# Mutations in a nanobody designed against ferrous iron transport protein A

The target is ferrous iron transport protein A from Actinomycetes.

Target sequence: MATPAEFLKATTSGTRVVVRHLIEDGRATDSLGYFHLADETHCVVATQRGLETIELAKVIAAKEIPPPPAPRPRAGSAPGSPE

Starting nanobody, numbered sequentially along the chain: EVQLVESGGGLVQAGGSLRLFCAASGFTIGRRLMAWLRQAPGKRREWVADISSHGNPNYADSVKDRFTISRDNAKNTVSLQMNSLKPEDTAIYFCARIDLHLIRNPSDLFEGAAYWGQGTQVTVSS

This is the structural model for those sequences.
Amino acid sequence: MATPAEFLKATTSGTRVVVRHLIEDGRATDSLGYFHLADETHCVVATQRGLETIELAKVIAAKEIPPPPAPRPRAGSAPGSPE
Amino acid sequence: EVQLVESGGGLVQAGGSLRLFCAASGFTIGRRLMAWLRQAPGKRREWVADISSHGNPNYADSVKDRFTISRDNAKNTVSLQMNSLKPEDTAIYFCARIDLHLIRNPSDLFEGAAYWGQGTQVTVSS
Repeated sequence: MATPAEFLKATTSGTRVVVRHLIEDGRATDSLGYFHLADETHCVVATQRGLETIELAKVIAAKEIPPPPAPRPRAGSAPGSPE
Repeated sequence: EVQLVESGGGLVQAGGSLRLFCAASGFTIGRRLMAWLRQAPGKRREWVADISSHGNPNYADSVKDRFTISRDNAKNTVSLQMNSLKPEDTAIYFCARIDLHLIRNPSDLFEGAAYWGQGTQVTVSS
């Protein structure tokens, strides 16, 4: 079975993912967005707040998730506009 | 010592094609994230394309569907096929090794581009 790190390193750019990882105070947090790129030690995920660089050694879970529902047609607005 | 040497640039008419090559020495590209960057006179540098160790490419919107990045790990080379060239593609093109651990500001991927070559000039005339 692939580790979360191996999953992320093999993931195609543009795949929607959630990455659970440890942060400075030892808590876990989730980064949800579109996978951008990775090397052997880090990956980058494009979240609603912008690009997030995540240390693979701190990743405890990662998976592909379905894309969000398609936006309804309306005058130039995107559904779920980021805050 | 790490070296990246770009080649294949030149003068081409709009709509034409060029293929750039990057020869790496001092390291093997096999486990590295590699990229093509460019900078036109008076403009900020631009991230053009990158390719993971697994061969997964990513492209700037401005070049998507026109450019193709590839790697040849056996030859330790990266290439960039550039089709349907536009005057806006005129720039010096650099091959880079990307080390993501160097990034401090997540919105500035260029912080990871610690190694790049002297570049090769691409000029697209109208």

Every structure and outcome below reflects a computed view of the interface, and none is a laboratory measurement.

1. Once P57G and N58Y are made in the nanobody's CDR2, the predicted interaction with the target is undermined. In the parent, the best design so far, N58 hydrogen-bonds to target S13 and H36, while P57 only grazes S13. The variant cannot be placed reliably on the target. Tyrosine may be too bulky, or glycine may loosen the backbone, but the effects cannot be separated.

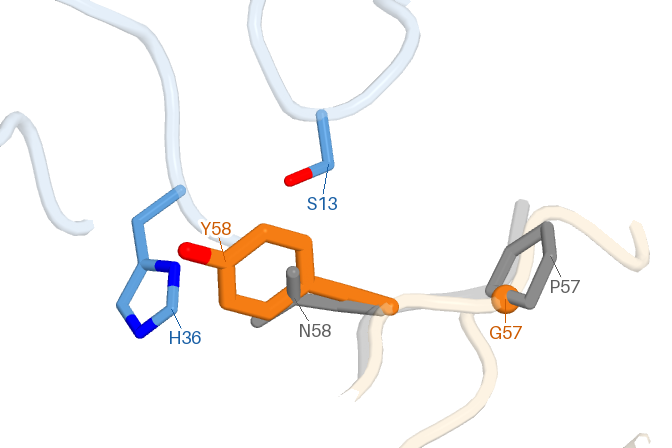
N58Y and P57G are overlaid on the parent's pose near target S13 and H36, with old side chains gray, new ones orange and target residues blue. Throughout, dashed lines are the polar contacts of just the one model drawn; the discussion ignores those that don't recur across predictions.

2. Owing to H54N in CDR2, the complex is predicted to weaken. The parent's histidine hydrogen-bonds to the backbone of target K9 and rests against K9 and A10, both in a helix. No dependable binding arrangement emerges with asparagine, which can form hydrogen bonds but perhaps cannot replace the ring's packing surface.

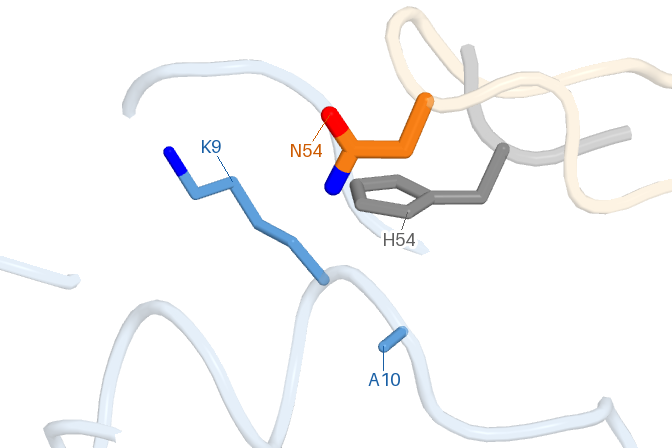
H54N is shown beside target K9 and A10.

3. Here N56G, in CDR2, is examined. Predicted binding is diminished by it. N56 hydrogen-bonds to the backbone of target A10, whereas the variant's position on the target is uncertain. Glycine has no side chain to make that bond and may also leave the loop too flexible.

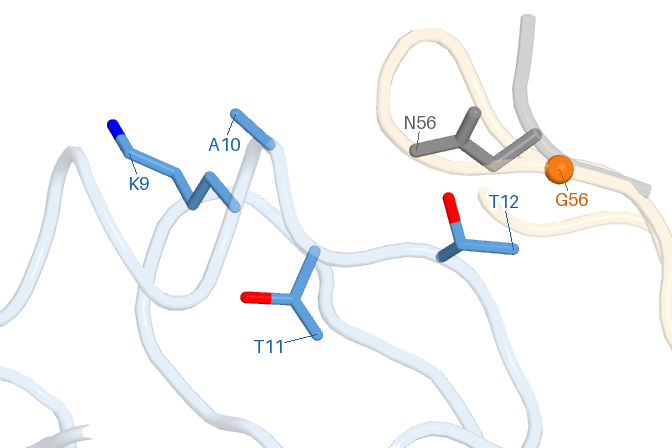
N56G is shown with target K9, A10, T11 and T12.

4. Variant H54D/A114D is predicted to be affinity-lowering. It removes the ring that lies against target K9 and A10 and also alters A114, a CDR3 residue with no consistent target contact. The resulting complex is too uncertain to inspect. Loss of the ring would fit design 2, although either new negative charge could contribute.

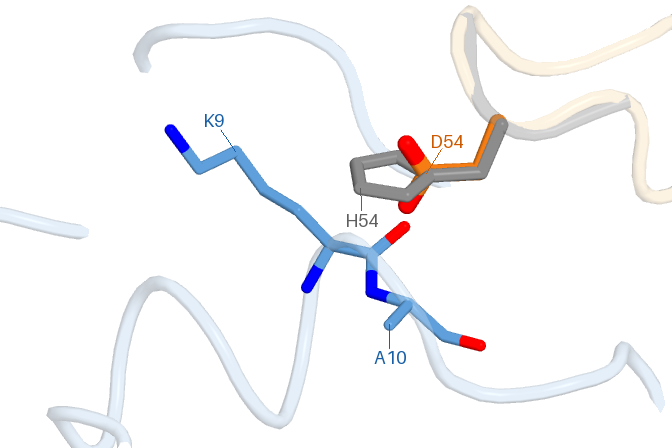
H54D is overlaid on the parent's pose beside target K9 and A10.

5. Once P57T is made, the modelled interaction is strengthened, and this design becomes the parent. Threonine, like proline, only brushes target S13. The gain appears next door, where nanobody N58 now lies against target H36 and hydrogen-bonds to its backbone. Removing proline's constraint plausibly lets CDR2 settle closer to this target strand.

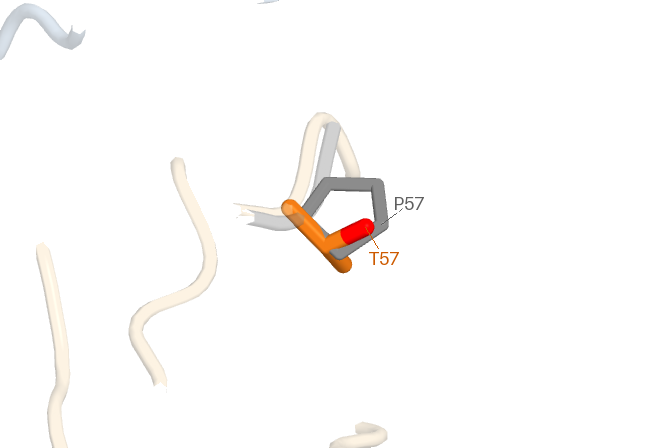
P57T is shown in close-up, with no target residue near enough to be drawn.

6. Owing to S53E and N58D, both in CDR2, the predicted complex weakens greatly. In the parent, S53 lightly touches target E40, and N58 hydrogen-bonds to target S13 and the H36 backbone. The variant has no reliable placement. Two added carboxylates may be unwelcome near the target's acidic D39 and E40, and aspartate lacks asparagine's hydrogen-bond donor, but neither mutation is tested alone.

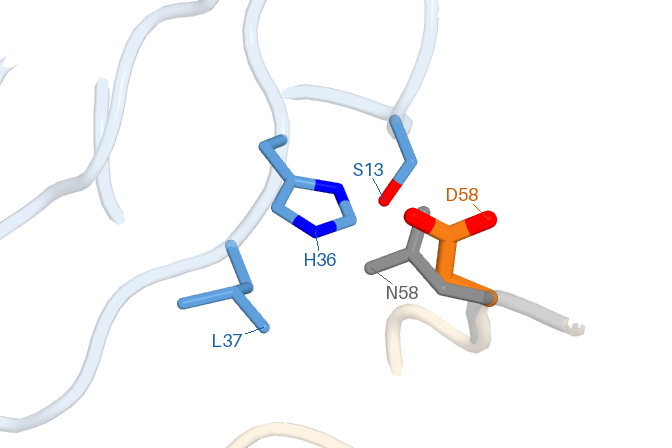
N58D is overlaid on the parent's pose near target S13, H36 and L37.

7. Here S52T, in CDR2, is examined. Predicted binding is sharply diminished by it. S52 makes only glancing contact with target A38, yet the threonine variant cannot be positioned with confidence. The contacts do not explain so large an effect, though the extra methyl group might crowd the loop.

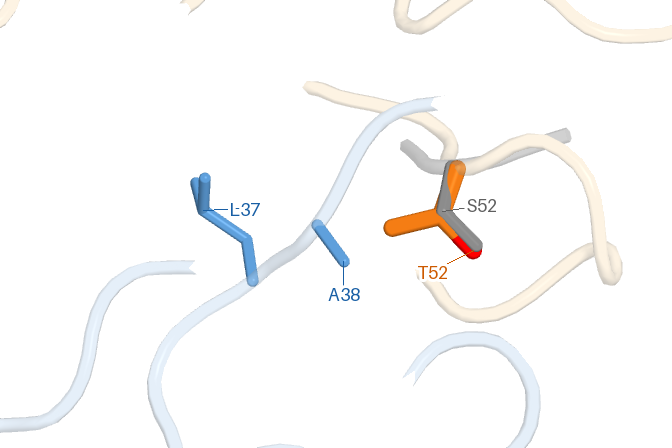
S52T is shown beside target L37 and A38.

8. Variant S107Q is predicted to be affinity-enhancing and is carried forward. This CDR3 serine scarcely reaches target L51, whereas glutamine lies against L51 and hydrogen-bonds to its backbone. The longer side chain appears to span the gap to the target strand, supplying both a packing surface and a polar tip.

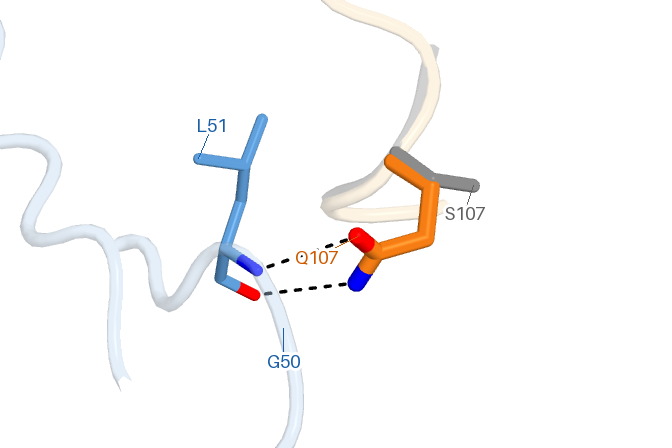
S107Q is shown beside target G50 and L51.

9. Once S52R and L109S are made, the predicted interaction is undermined. Where S52 made only light contact, arginine hydrogen-bonds to the backbone of target K9 and T11 and leans on F35 and A38. Nanobody H101 also gains contact with target H42. In CDR3, however, L109S gives up packing against target V44 and L51 for a faint touch on E83. Nanobody Q107 loses its hold on L51, and N58 its bond to the H36 backbone. The new contacts apparently cannot repay these losses, though neither mutation can be blamed alone.

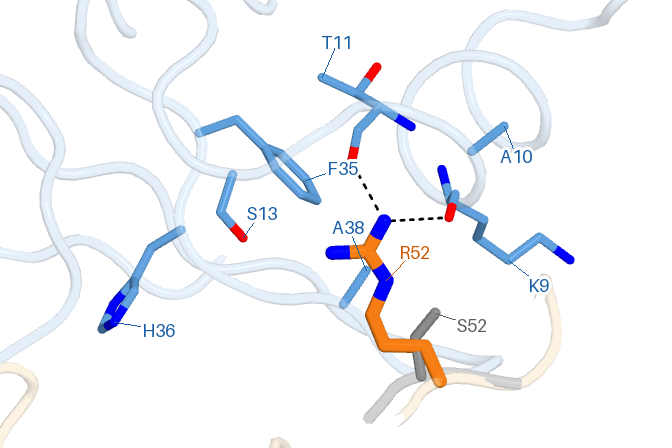
S52R is shown among target K9, A10, T11, S13, F35, H36 and A38.

10. Owing to N58L, the modelled complex weakens greatly. N58 hydrogen-bonds to target S13 and the H36 backbone, and with leucine no trustworthy arrangement is found. Leucine is similar in size but has no polar group, which suggests that this site needs hydrogen bonding as well as fit.

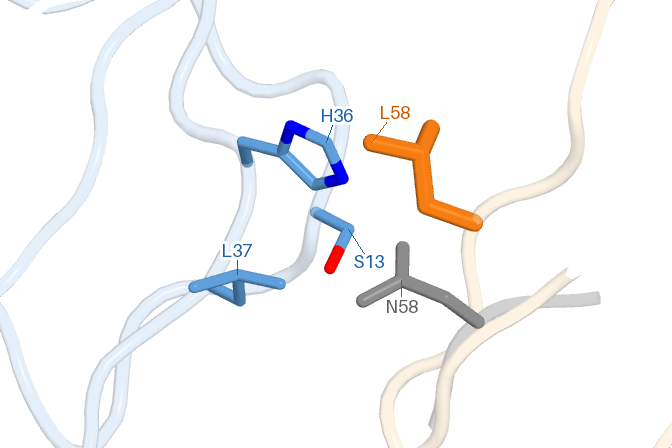
N58L is shown with target S13, H36 and L37.

11. Here R31S in CDR1 and H101S in CDR3 are examined. Predicted binding is diminished by the pair. Position 31 rests against target E40 as either residue, but serine cannot complement the glutamate's negative charge. Position 101 keeps its slight contacts with target D39 and H42 and adds one with T41. With contacts so little changed, the lost positive charge is a plausible cause.

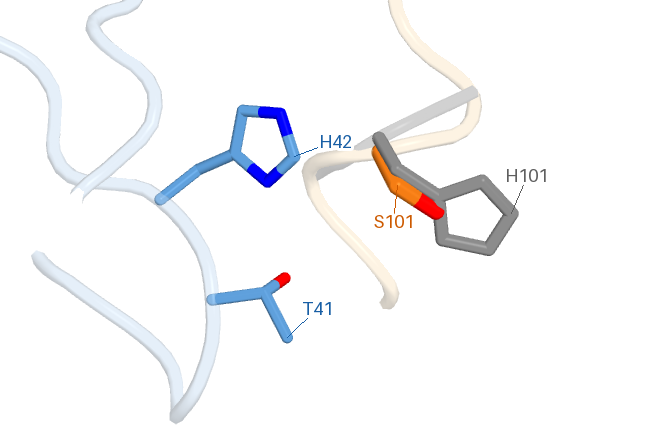
H101S is shown beside target T41 and H42.

12. Variant G30S/H101S is predicted to be affinity-enhancing and becomes the parent. Position 30, in CDR1, has no persistent target contact before or after, and S101 again skims target D39, T41 and H42. These contacts do not explain the gain, and neither mutation can take sole credit. Since H101S also occurs in design 11, R31S becomes the likelier source of that earlier loss.

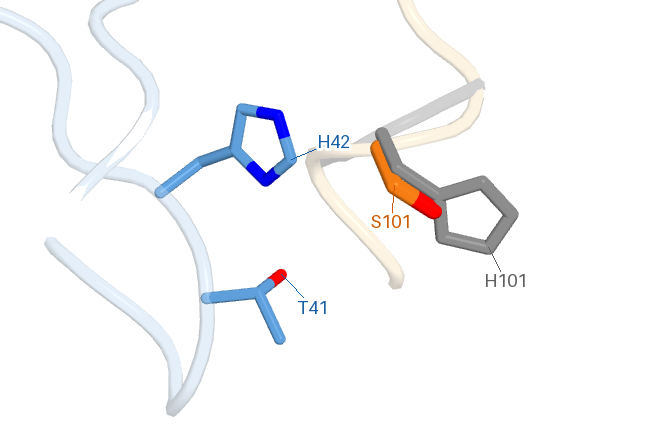
H101S is shown in this design with target T41 and H42.

13. Once H54N is made in the new parent, the predicted interaction is severely undermined. This time the variant's contacts can be read: asparagine keeps the hydrogen bond to the backbone of target K9 but loses histidine's packing against K9 and A10. The bond alone thus seems insufficient, in keeping with designs 2 and 4.

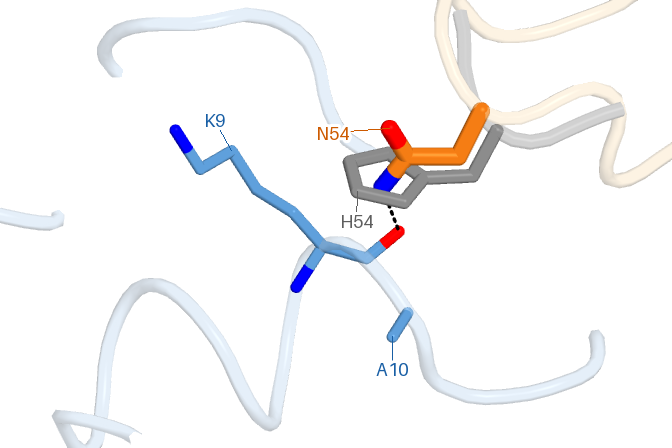
H54N is shown in this design with target K9 and A10.

14. Owing to R31K and L33A in CDR1, the complex is predicted to weaken greatly. In this parent R31 forms a salt bridge with target E40, which lysine hardly reaches despite its positive charge. L33 covers target L37 and D39, whereas alanine just grazes L37. Nanobody I98 gains contact with L37, but packing is lost between L100 and target L37, H54 and target A10, and Q107 and target L51. Together, the shorter side chains seem to unsettle all three binding loops.

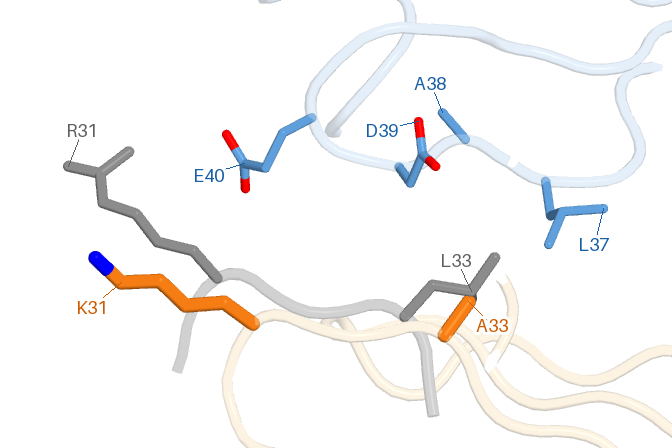
L33A and R31K are shown with target L37, A38, D39 and E40.

15. Here R32Y and N58L are examined. Predicted binding is sharply diminished by them. R32, in CDR1, makes no regular target contact, while N58 hydrogen-bonds to target S13 and to both the side chain and backbone of H36. The variant's placement is unresolved. N58L alone caused a large loss in design 10, so it may suffice here, leaving the effect of R32Y unknown.

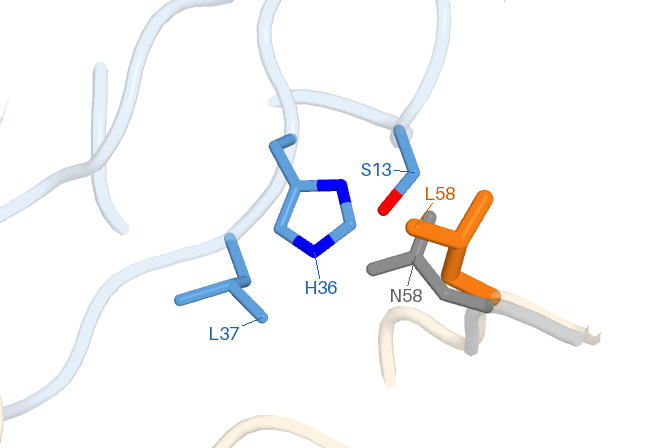
N58L is shown in this design near target S13, H36 and L37.

16. Variant R31S is predicted to be affinity-lowering. Arginine's packing and salt bridge with target E40 give way to marginal contact. This design isolates the mutation suspected in design 11 and supports the inference that E40 is best met by a long, positively charged side chain.

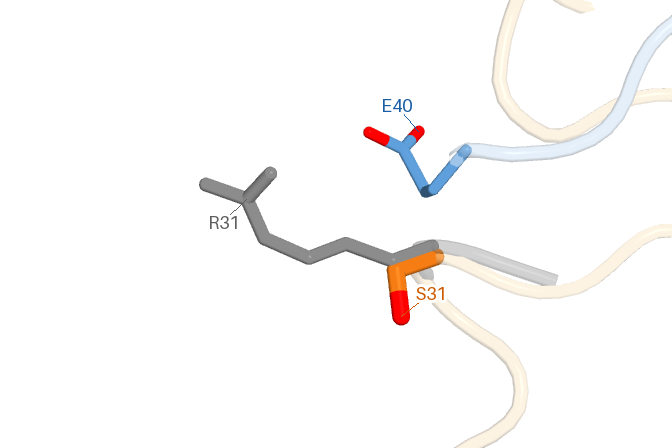
R31S is shown beside target E40.

The best design overall is design 12, which carries G30S, P57T, H101S and S107Q. It is predicted to bind far better than the starting nanobody, and its interface is modelled with moderate confidence.

Final sequence: EVQLVESGGGLVQAGGSLRLFCAASGFTISRRLMAWLRQAPGKRREWVADISSHGNTNYADSVKDRFTISRDNAKNTVSLQMNSLKPEDTAIYFCARIDLSLIRNPQDLFEGAAYWGQGTQVTVSS

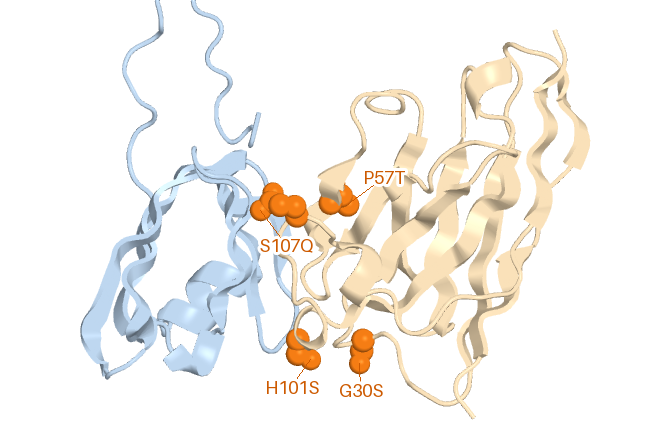
The final complex is shown with the target pale blue, the nanobody pale orange and the side chains that differ from the start as orange spheres.

Against this target, the predictions favor hydrophobic packing on the strands, supported by hydrogen bonds to the target backbone. Nanobody L33 covers target L37 and D39, and L109 covers target V44 and L51. Nanobody L100, never varied, spans target L37, A38, D39, H42 and V44. Around these leucines, the favored side chains are arginine at 31 to pair with target E40, histidine at 54 to lie against target K9 and A10, and glutamine at 107 to reach target G50 and L51. Asparagine suits both 56, which bonds to the backbone of target A10 and T11, and 58, which bonds to target S13 and H36. Threonine is preferred to proline at 57, and the serines at 30 and 101 are supported only as a pair.

The predictions disfavor removing the ring at 54, the amide at 56 or 58, or the arginine at 31, and even the small enlargement of S52 to threonine. Shortening L33 or L109 and adding acidic residues to CDR2 also appear best avoided, although those mutations occur only alongside others.